Mutations in a nanobody designed against Blastocystis MPT-synthase sulfurylase

The starting design was a nanobody (VHH) modelled against MPT-synthase sulfurylase (ISS) from Blastocystis, with all three of its binding loops, the CDRs, resting on a surface formed largely by target loops. All structures and binding outcomes here are computed predictions, not measurements. Residues are numbered sequentially along each chain, without an antibody scheme.

Target, possibly a single domain of the protein: MPTTISEELLQKMRQYATSFTKDLPPENVIHCEELWKLMSESEEYILLVDTRSDEEINVSRITGAISYSEYLERLDNENFPFVKTICYSTIGGRSCNVVKELIKKGVNAYSLEGGLIEWCNSEHGDLVDSKGNPTHLVHVFNPDYRPLFNSSYVCVY

Starting design: EVQLVESGGGLVQPGGSLRLSCAASGRRYFIYESGWFRQAPGKGRELVASIKNPNGSTYYPDSVEGRFTISRDNAKRMVYLQMNSLRAEDTAVYYCAAALQGYSGDHWNYWGQGTQVTVSS

In CDR1, R28 lay against target W36, F30 against target M39, I46 and G64, and Y32 against target R74 and E78. CDR2 covered target Y45 with N53 and P54 and formed a salt bridge from K52 to target E78. In CDR3, Q101 hydrogen-bonded to target Y45, while G102 to S104 reached target R61 and S130 to G132. Framework R77 paired with target E43.

The first variant combined Y29K and Q101V and was a poorer predicted binder than the starting design. Binder Y29 had made no stable contact, but Q101 had hydrogen-bonded to target Y45 and the G64 backbone while resting against L47 and I66. A valine side chain cannot form those bonds, which may explain the loss, although the variant could not be placed reliably and the lysine may also have contributed. Neither mutation was kept.

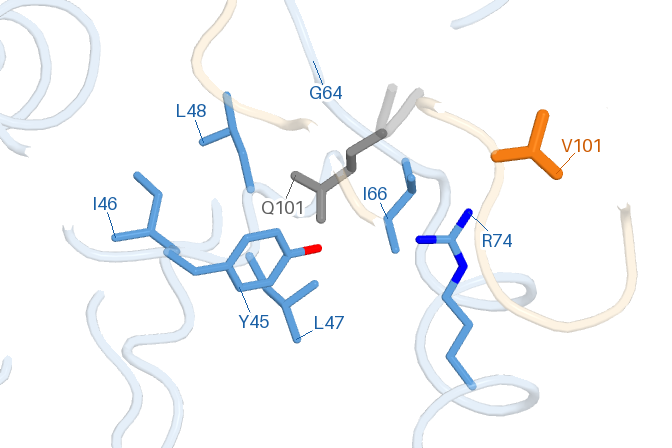
Q101V laid onto the earlier design's pose near target Y45, G64 and I66, with the old side chain gray, the new one orange and target residues blue. In every panel, a dashed line is a polar contact in that particular model; the description keeps to bonds found in a majority of the models.

R28T in CDR1 had a positive predicted effect. The arginine had leaned on target W36, whereas the threonine found no lasting partner. Its neighbor Y29, however, gained a backbone-to-backbone hydrogen bond with target I46 and another bond to the target T63 backbone. Binder Q101 shifted its packing from target L47 to Y45, and binder N55 lost its bond to the target E78 backbone. The shorter side chain may have let CDR1 settle more closely. This became the best design so far.

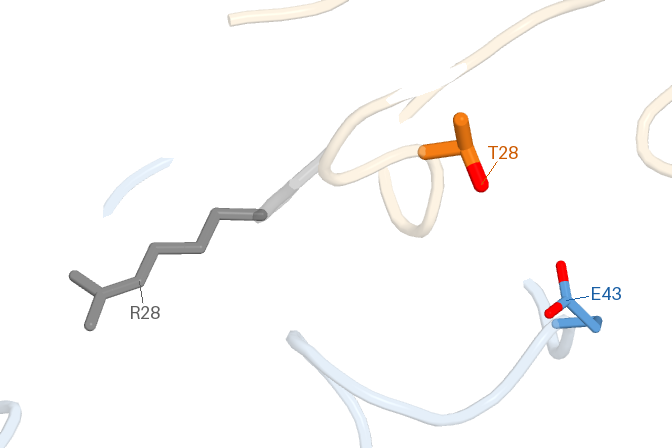
R28T near target E43, with the old binder laid onto the new pose.

Pairing R27V with Y32W gave a much poorer predicted binder. In the best design so far, R27 formed a salt bridge with target D126, and Y32 lay against target R74 and hydrogen-bonded to E78. Valine removes the charge, and tryptophan replaces the phenol with a larger ring lacking a hydroxyl. Either could have been responsible, and no dependable model of the complex emerged. Both were dropped.

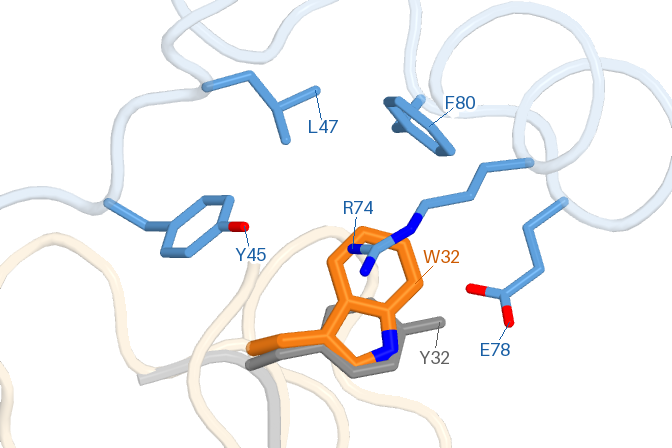
Y32W with target Y45, R74, E78 and F80.

For R27K, T28L, N55S and G102M together, the predicted effect was strongly negative, and the set was discarded. Binder T28 and N55 had contributed little direct contact, while R27 had paired with target D126 and the G102 backbone had bonded to target R61. Lysine keeps the charge with less reach, and methionine may restrict a backbone shape that glycine allowed. With the variant's placement uncertain, both explanations are tentative.

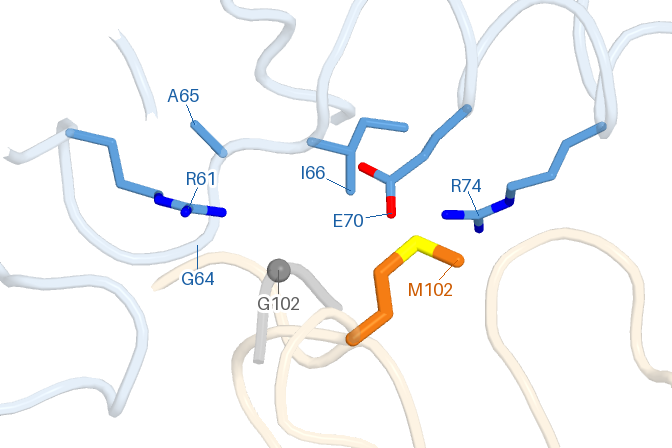
G102M with target R61, G64, A65 and I66.

P54I in CDR2 made a poorer predicted binder. The proline had sat against target Y45, and the isoleucine variant had no trustworthy position on the target. Since isoleucine is also nonpolar, the loss suggests that proline's compact ring or its restraint of the loop mattered. Proline stayed.

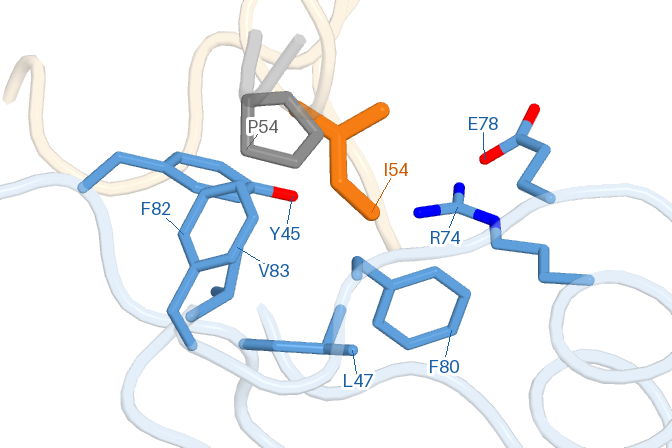
P54I with target Y45, F80, F82 and V83.

The predicted effect of Y29R with F30M was strongly negative. Binder Y29 had nestled against target M39 and I46 in addition to bonding with the target backbone, and binder F30 had covered target T63 and G64. New contacts could not be established, but removing adjacent aromatic rings and bringing a charge to a nonpolar patch plausibly unseated CDR1. The pair was not retained.

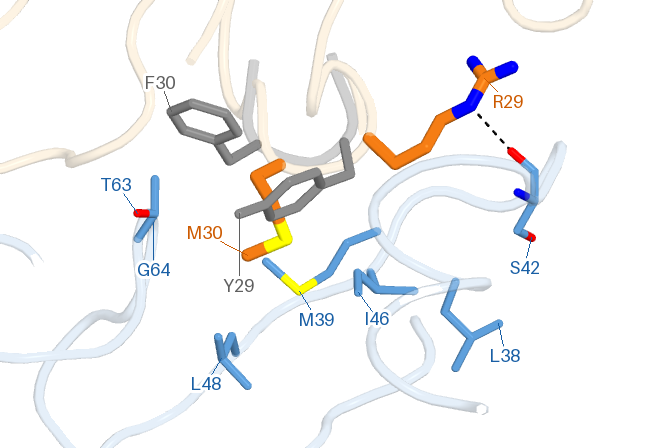
Y29R and F30M with target M39, I46, T63 and G64.

With P54R, the nanobody was a much poorer predicted binder than the best design so far. The mutation replaced the small ring beside target Y45 with a long, flexible, charged side chain, and the resulting complex was poorly defined. As with isoleucine, loss of proline's shape or rigidity is a likely cause, and the mutation was dropped.

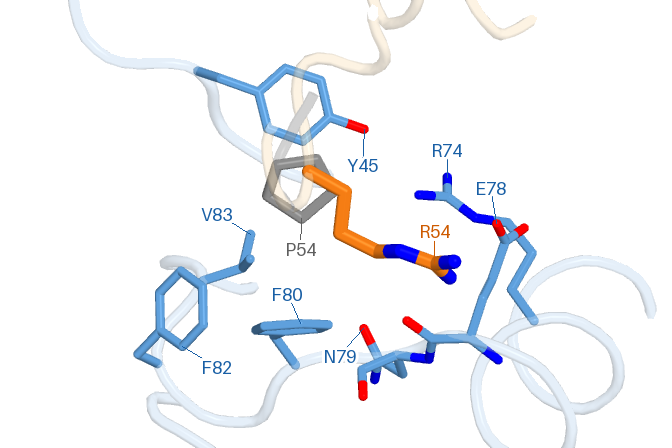
P54R laid onto the earlier design's pose near target Y45, E78 and F80.

R27L on its own had a negative predicted effect and was not kept. Leucine cannot reproduce the arginine's salt bridge to target D126. Although the variant's own contacts were unresolved, the result suggests that this charge pairing helped hold CDR1 in place.

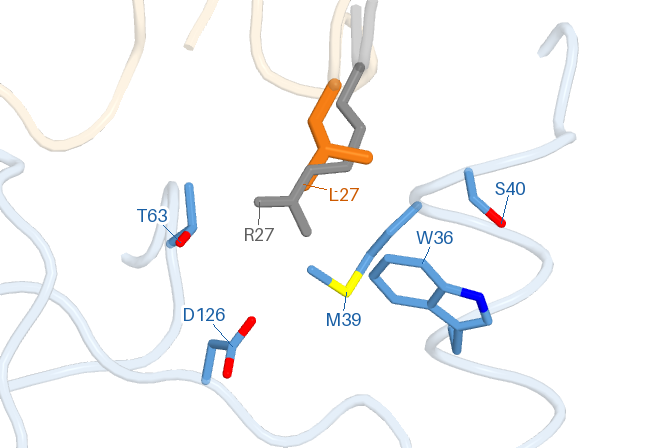
R27L with target W36, M39, T63 and D126.

A variant carrying K52Y, P54A, G102F and S104Y was a much poorer predicted binder. Binder K52 had only grazed target E78, but P54 had met target Y45, and the backbones of binder G102 and S104 had bonded to target R61 and S130, respectively. The added aromatic bulk may have crowded the loops, or losing the proline may have been enough. No reliable arrangement was found, and the set was discarded.

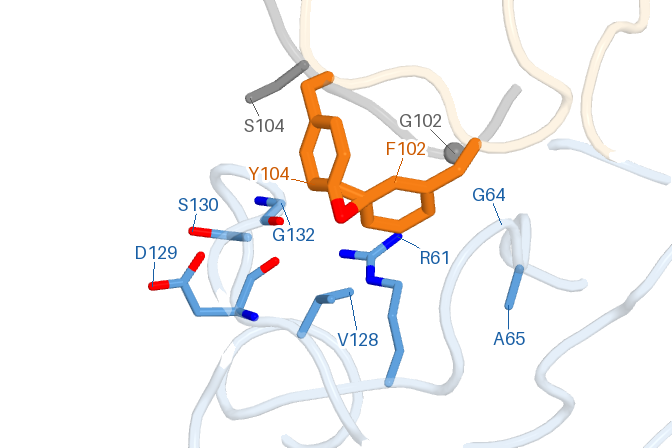
G102F and S104Y with target R61, D129, S130 and G132.

T28D and Y103V together had a negative predicted effect. Binder T28 had no regular partner, whereas Y103 had lain along target K131 and G132. The variant could not be positioned with confidence, so the contacts do not tell whether the new charge or the smaller, branched side chain was at fault. Neither was carried forward.

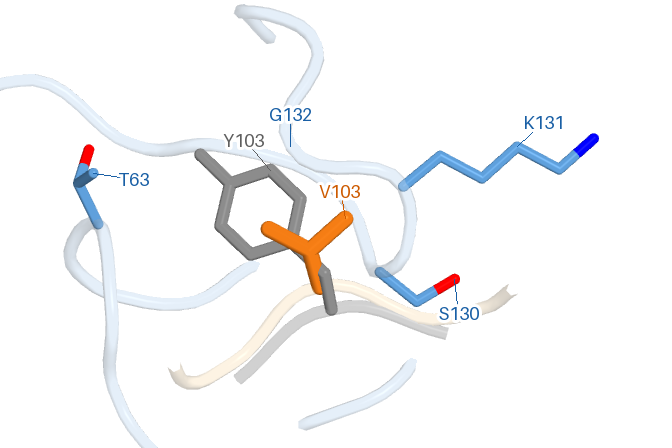
Y103V with target T63, S130, K131 and G132.

Combining Y32W, N53P, N55G and Y103D produced a much poorer predicted binder, which was set aside. Previously, binder Y32 had engaged target R74 and E78, N53 had met target Y45, N55 had brushed target E78, and Y103 had rested on target K131 and G132. Proline and glycine could have reshaped CDR2, though the model was too uncertain to show it. Y32W had now appeared in two large losses, but never alone.

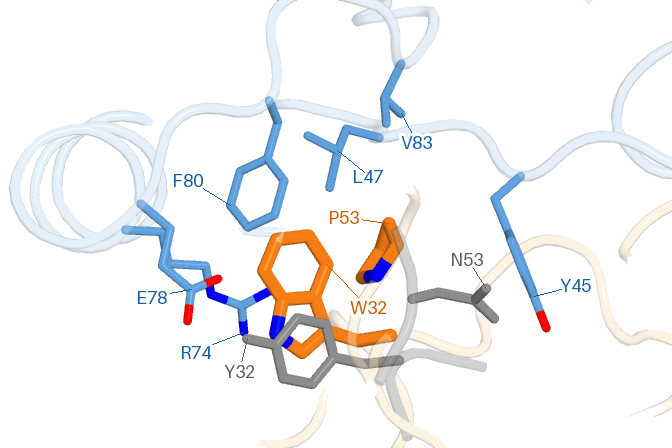
Y32W and N53P with target Y45, R74, E78 and F80.

Y29F had a strongly negative predicted effect. The tyrosine had contacted target M39 and I46 and hydrogen-bonded to the backbones of I46 and T63. Phenylalanine keeps the ring and main chain and lacks only the hydroxyl, yet the variant found no convincing seat. That points to the hydroxyl, probably through its bond to target T63, as an anchor for CDR1. Tyrosine was retained.

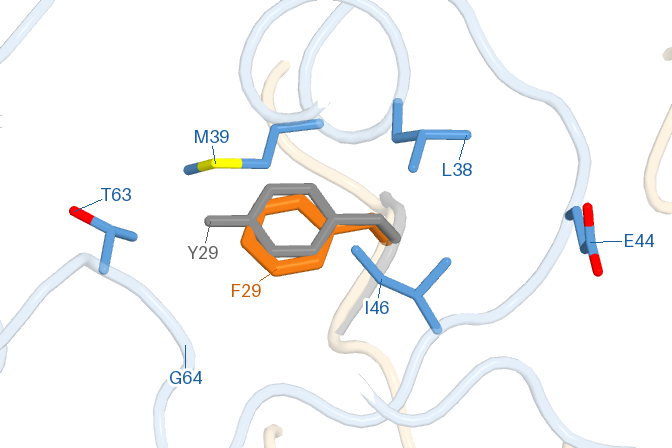
Y29F with target M39, I46 and T63.

F30Y with K52S yielded a better predicted binder. The new tyrosine covered target T63 and G64 just as phenylalanine had, and the serine gave up the lysine's marginal contact with target E78. Elsewhere, framework R77 gained a hydrogen bond to the target S42 backbone. These modest changes do not clearly explain the gain or assign it to either mutation. Both entered the best design so far.

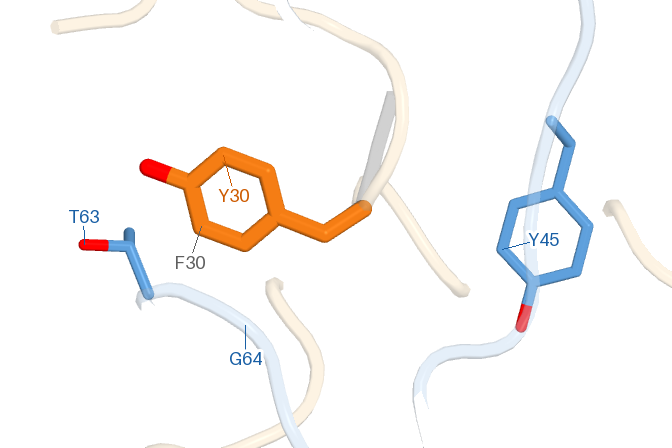
F30Y with target Y45, T63 and G64.

On that background, the predicted effect of Y32I and Y103W was negative. Binder position 32 switched from target R74 to Y45, and the tryptophan reached target K131 as well as G132. Binder R27 regained a salt bridge to target D126 that had lapsed, but R77 lost its contacts with target S42 and E43, and Q101 lost a bond to the target I46 backbone. Those distant losses may have outweighed the added packing. The pair was dropped.

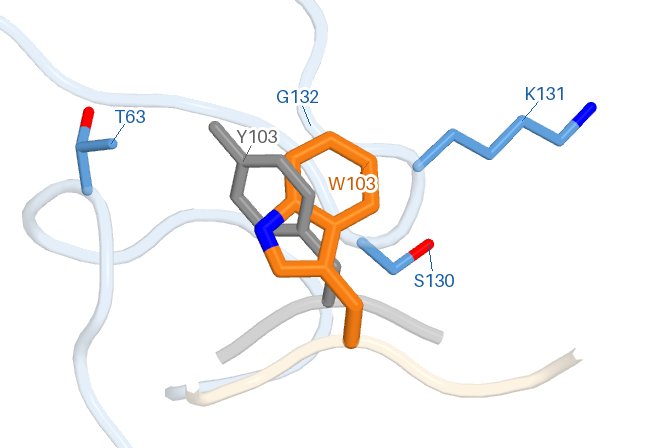
Y103W with target T63, S130, K131 and G132.

Together, S34I, N55D, Q101T and N109D had a positive predicted effect, giving a new best design so far. Of these binder positions, only 101 consistently touched the target. Threonine kept the hydrogen bond to target Y45 and the packing against I66, while giving up glutamine's other packing and its bonds to the target I46 and G64 backbones. Its hydroxyl offers a bond that the similarly shaped valine could not. Binder R27 picked up target T63 and D126, while binder R77, G102 and Y103 lost contacts with target E43, R61 and G132, respectively. No single mutation can be credited.

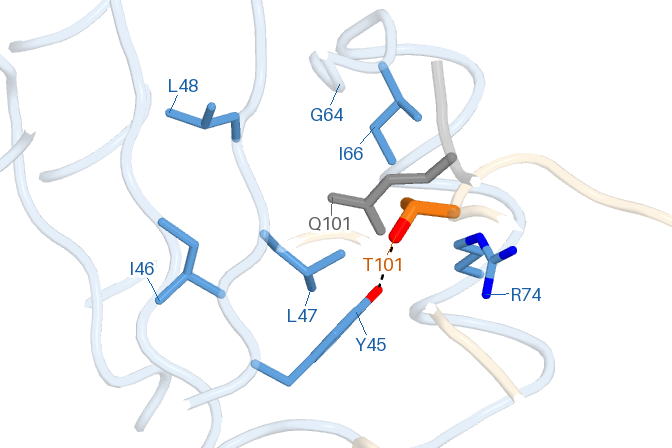
Q101T with target Y45, I46, G64 and I66.

The variant with Y30F, T101R, Y103P and H107T was a much poorer predicted binder and was not kept. Binder Y30 had covered target T63 and G64, and T101 had engaged target Y45 and I66, while binder Y103 and H107 made little or no contact. Arginine may have been too large for the threonine's site, or proline may have distorted CDR3, but there was no reliable structure to distinguish the causes.

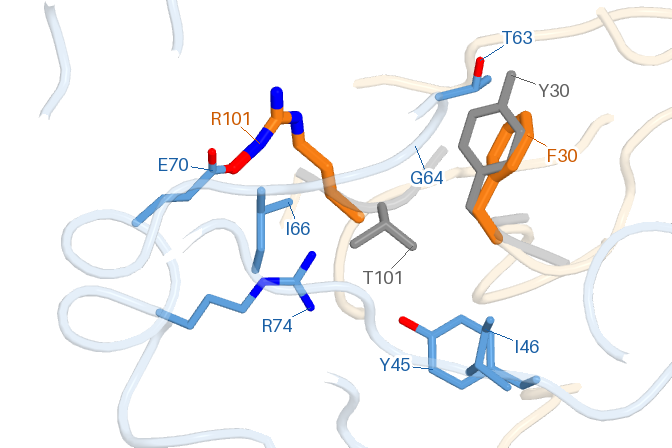
Y30F and T101R with target Y45, T63, G64 and I66.

Y103S gave a better predicted binder and was carried forward. Tyrosine and serine alike only skimmed target R74, while binder Y32 gained packing against target Y45. Removing a large ring that was doing little may have let the neighboring loops fit more closely.

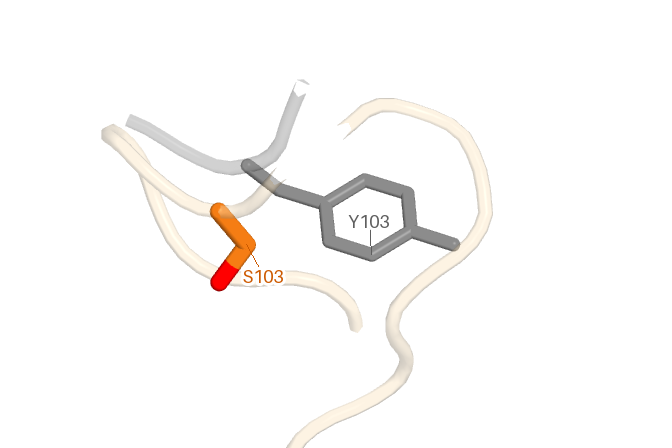
Y103S, with no target residue close enough to be drawn.

That variant was the best overall, a much better predicted binder than the starting design, with an interface modelled at moderate confidence. It carried R28T, F30Y, S34I, K52S, N55D, Q101T, Y103S and N109D.

Final design: EVQLVESGGGLVQPGGSLRLSCAASGRTYYIYEIGWFRQAPGKGRELVASISNPDGSTYYPDSVEGRFTISRDNAKRMVYLQMNSLRAEDTAVYYCAAALTGSSGDHWDYWGQGTQVTVSS

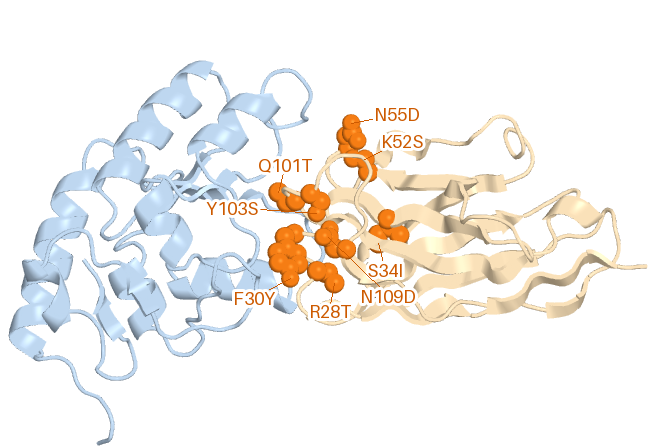
The whole final complex, with the target pale blue, the binder pale orange and side chains that differ from the start as orange spheres.

For this target, the predictions favor a binder anchored through CDR1. Tyrosine at 29 supplies a ring for target M39, I46 and L48 along with hydrogen bonds to the target backbone. Arginine at 27 lies against target W36 and pairs with D126, and an aromatic residue at 30 covers target T63 and G64. The other center of the interface is target Y45, surrounded by binder Y32, N53, P54 and T101. Here the predictions favor proline at 54 and are consistent with a tyrosine at 32 that bonds to target E78 and a compact, neutral hydrogen-bonding residue at 101. Framework N74 and R77 add contacts with target E43 and S40.

The predictions also favor small polar side chains at binder position 28 and, once its ring has little to contact, at 103. They argue against removing the Y29 hydroxyl, making position 27 nonpolar or replacing P54. Less directly, since the evidence comes from combined mutations, they discourage large side chains at binder positions 101 and 102 and tryptophan at 32.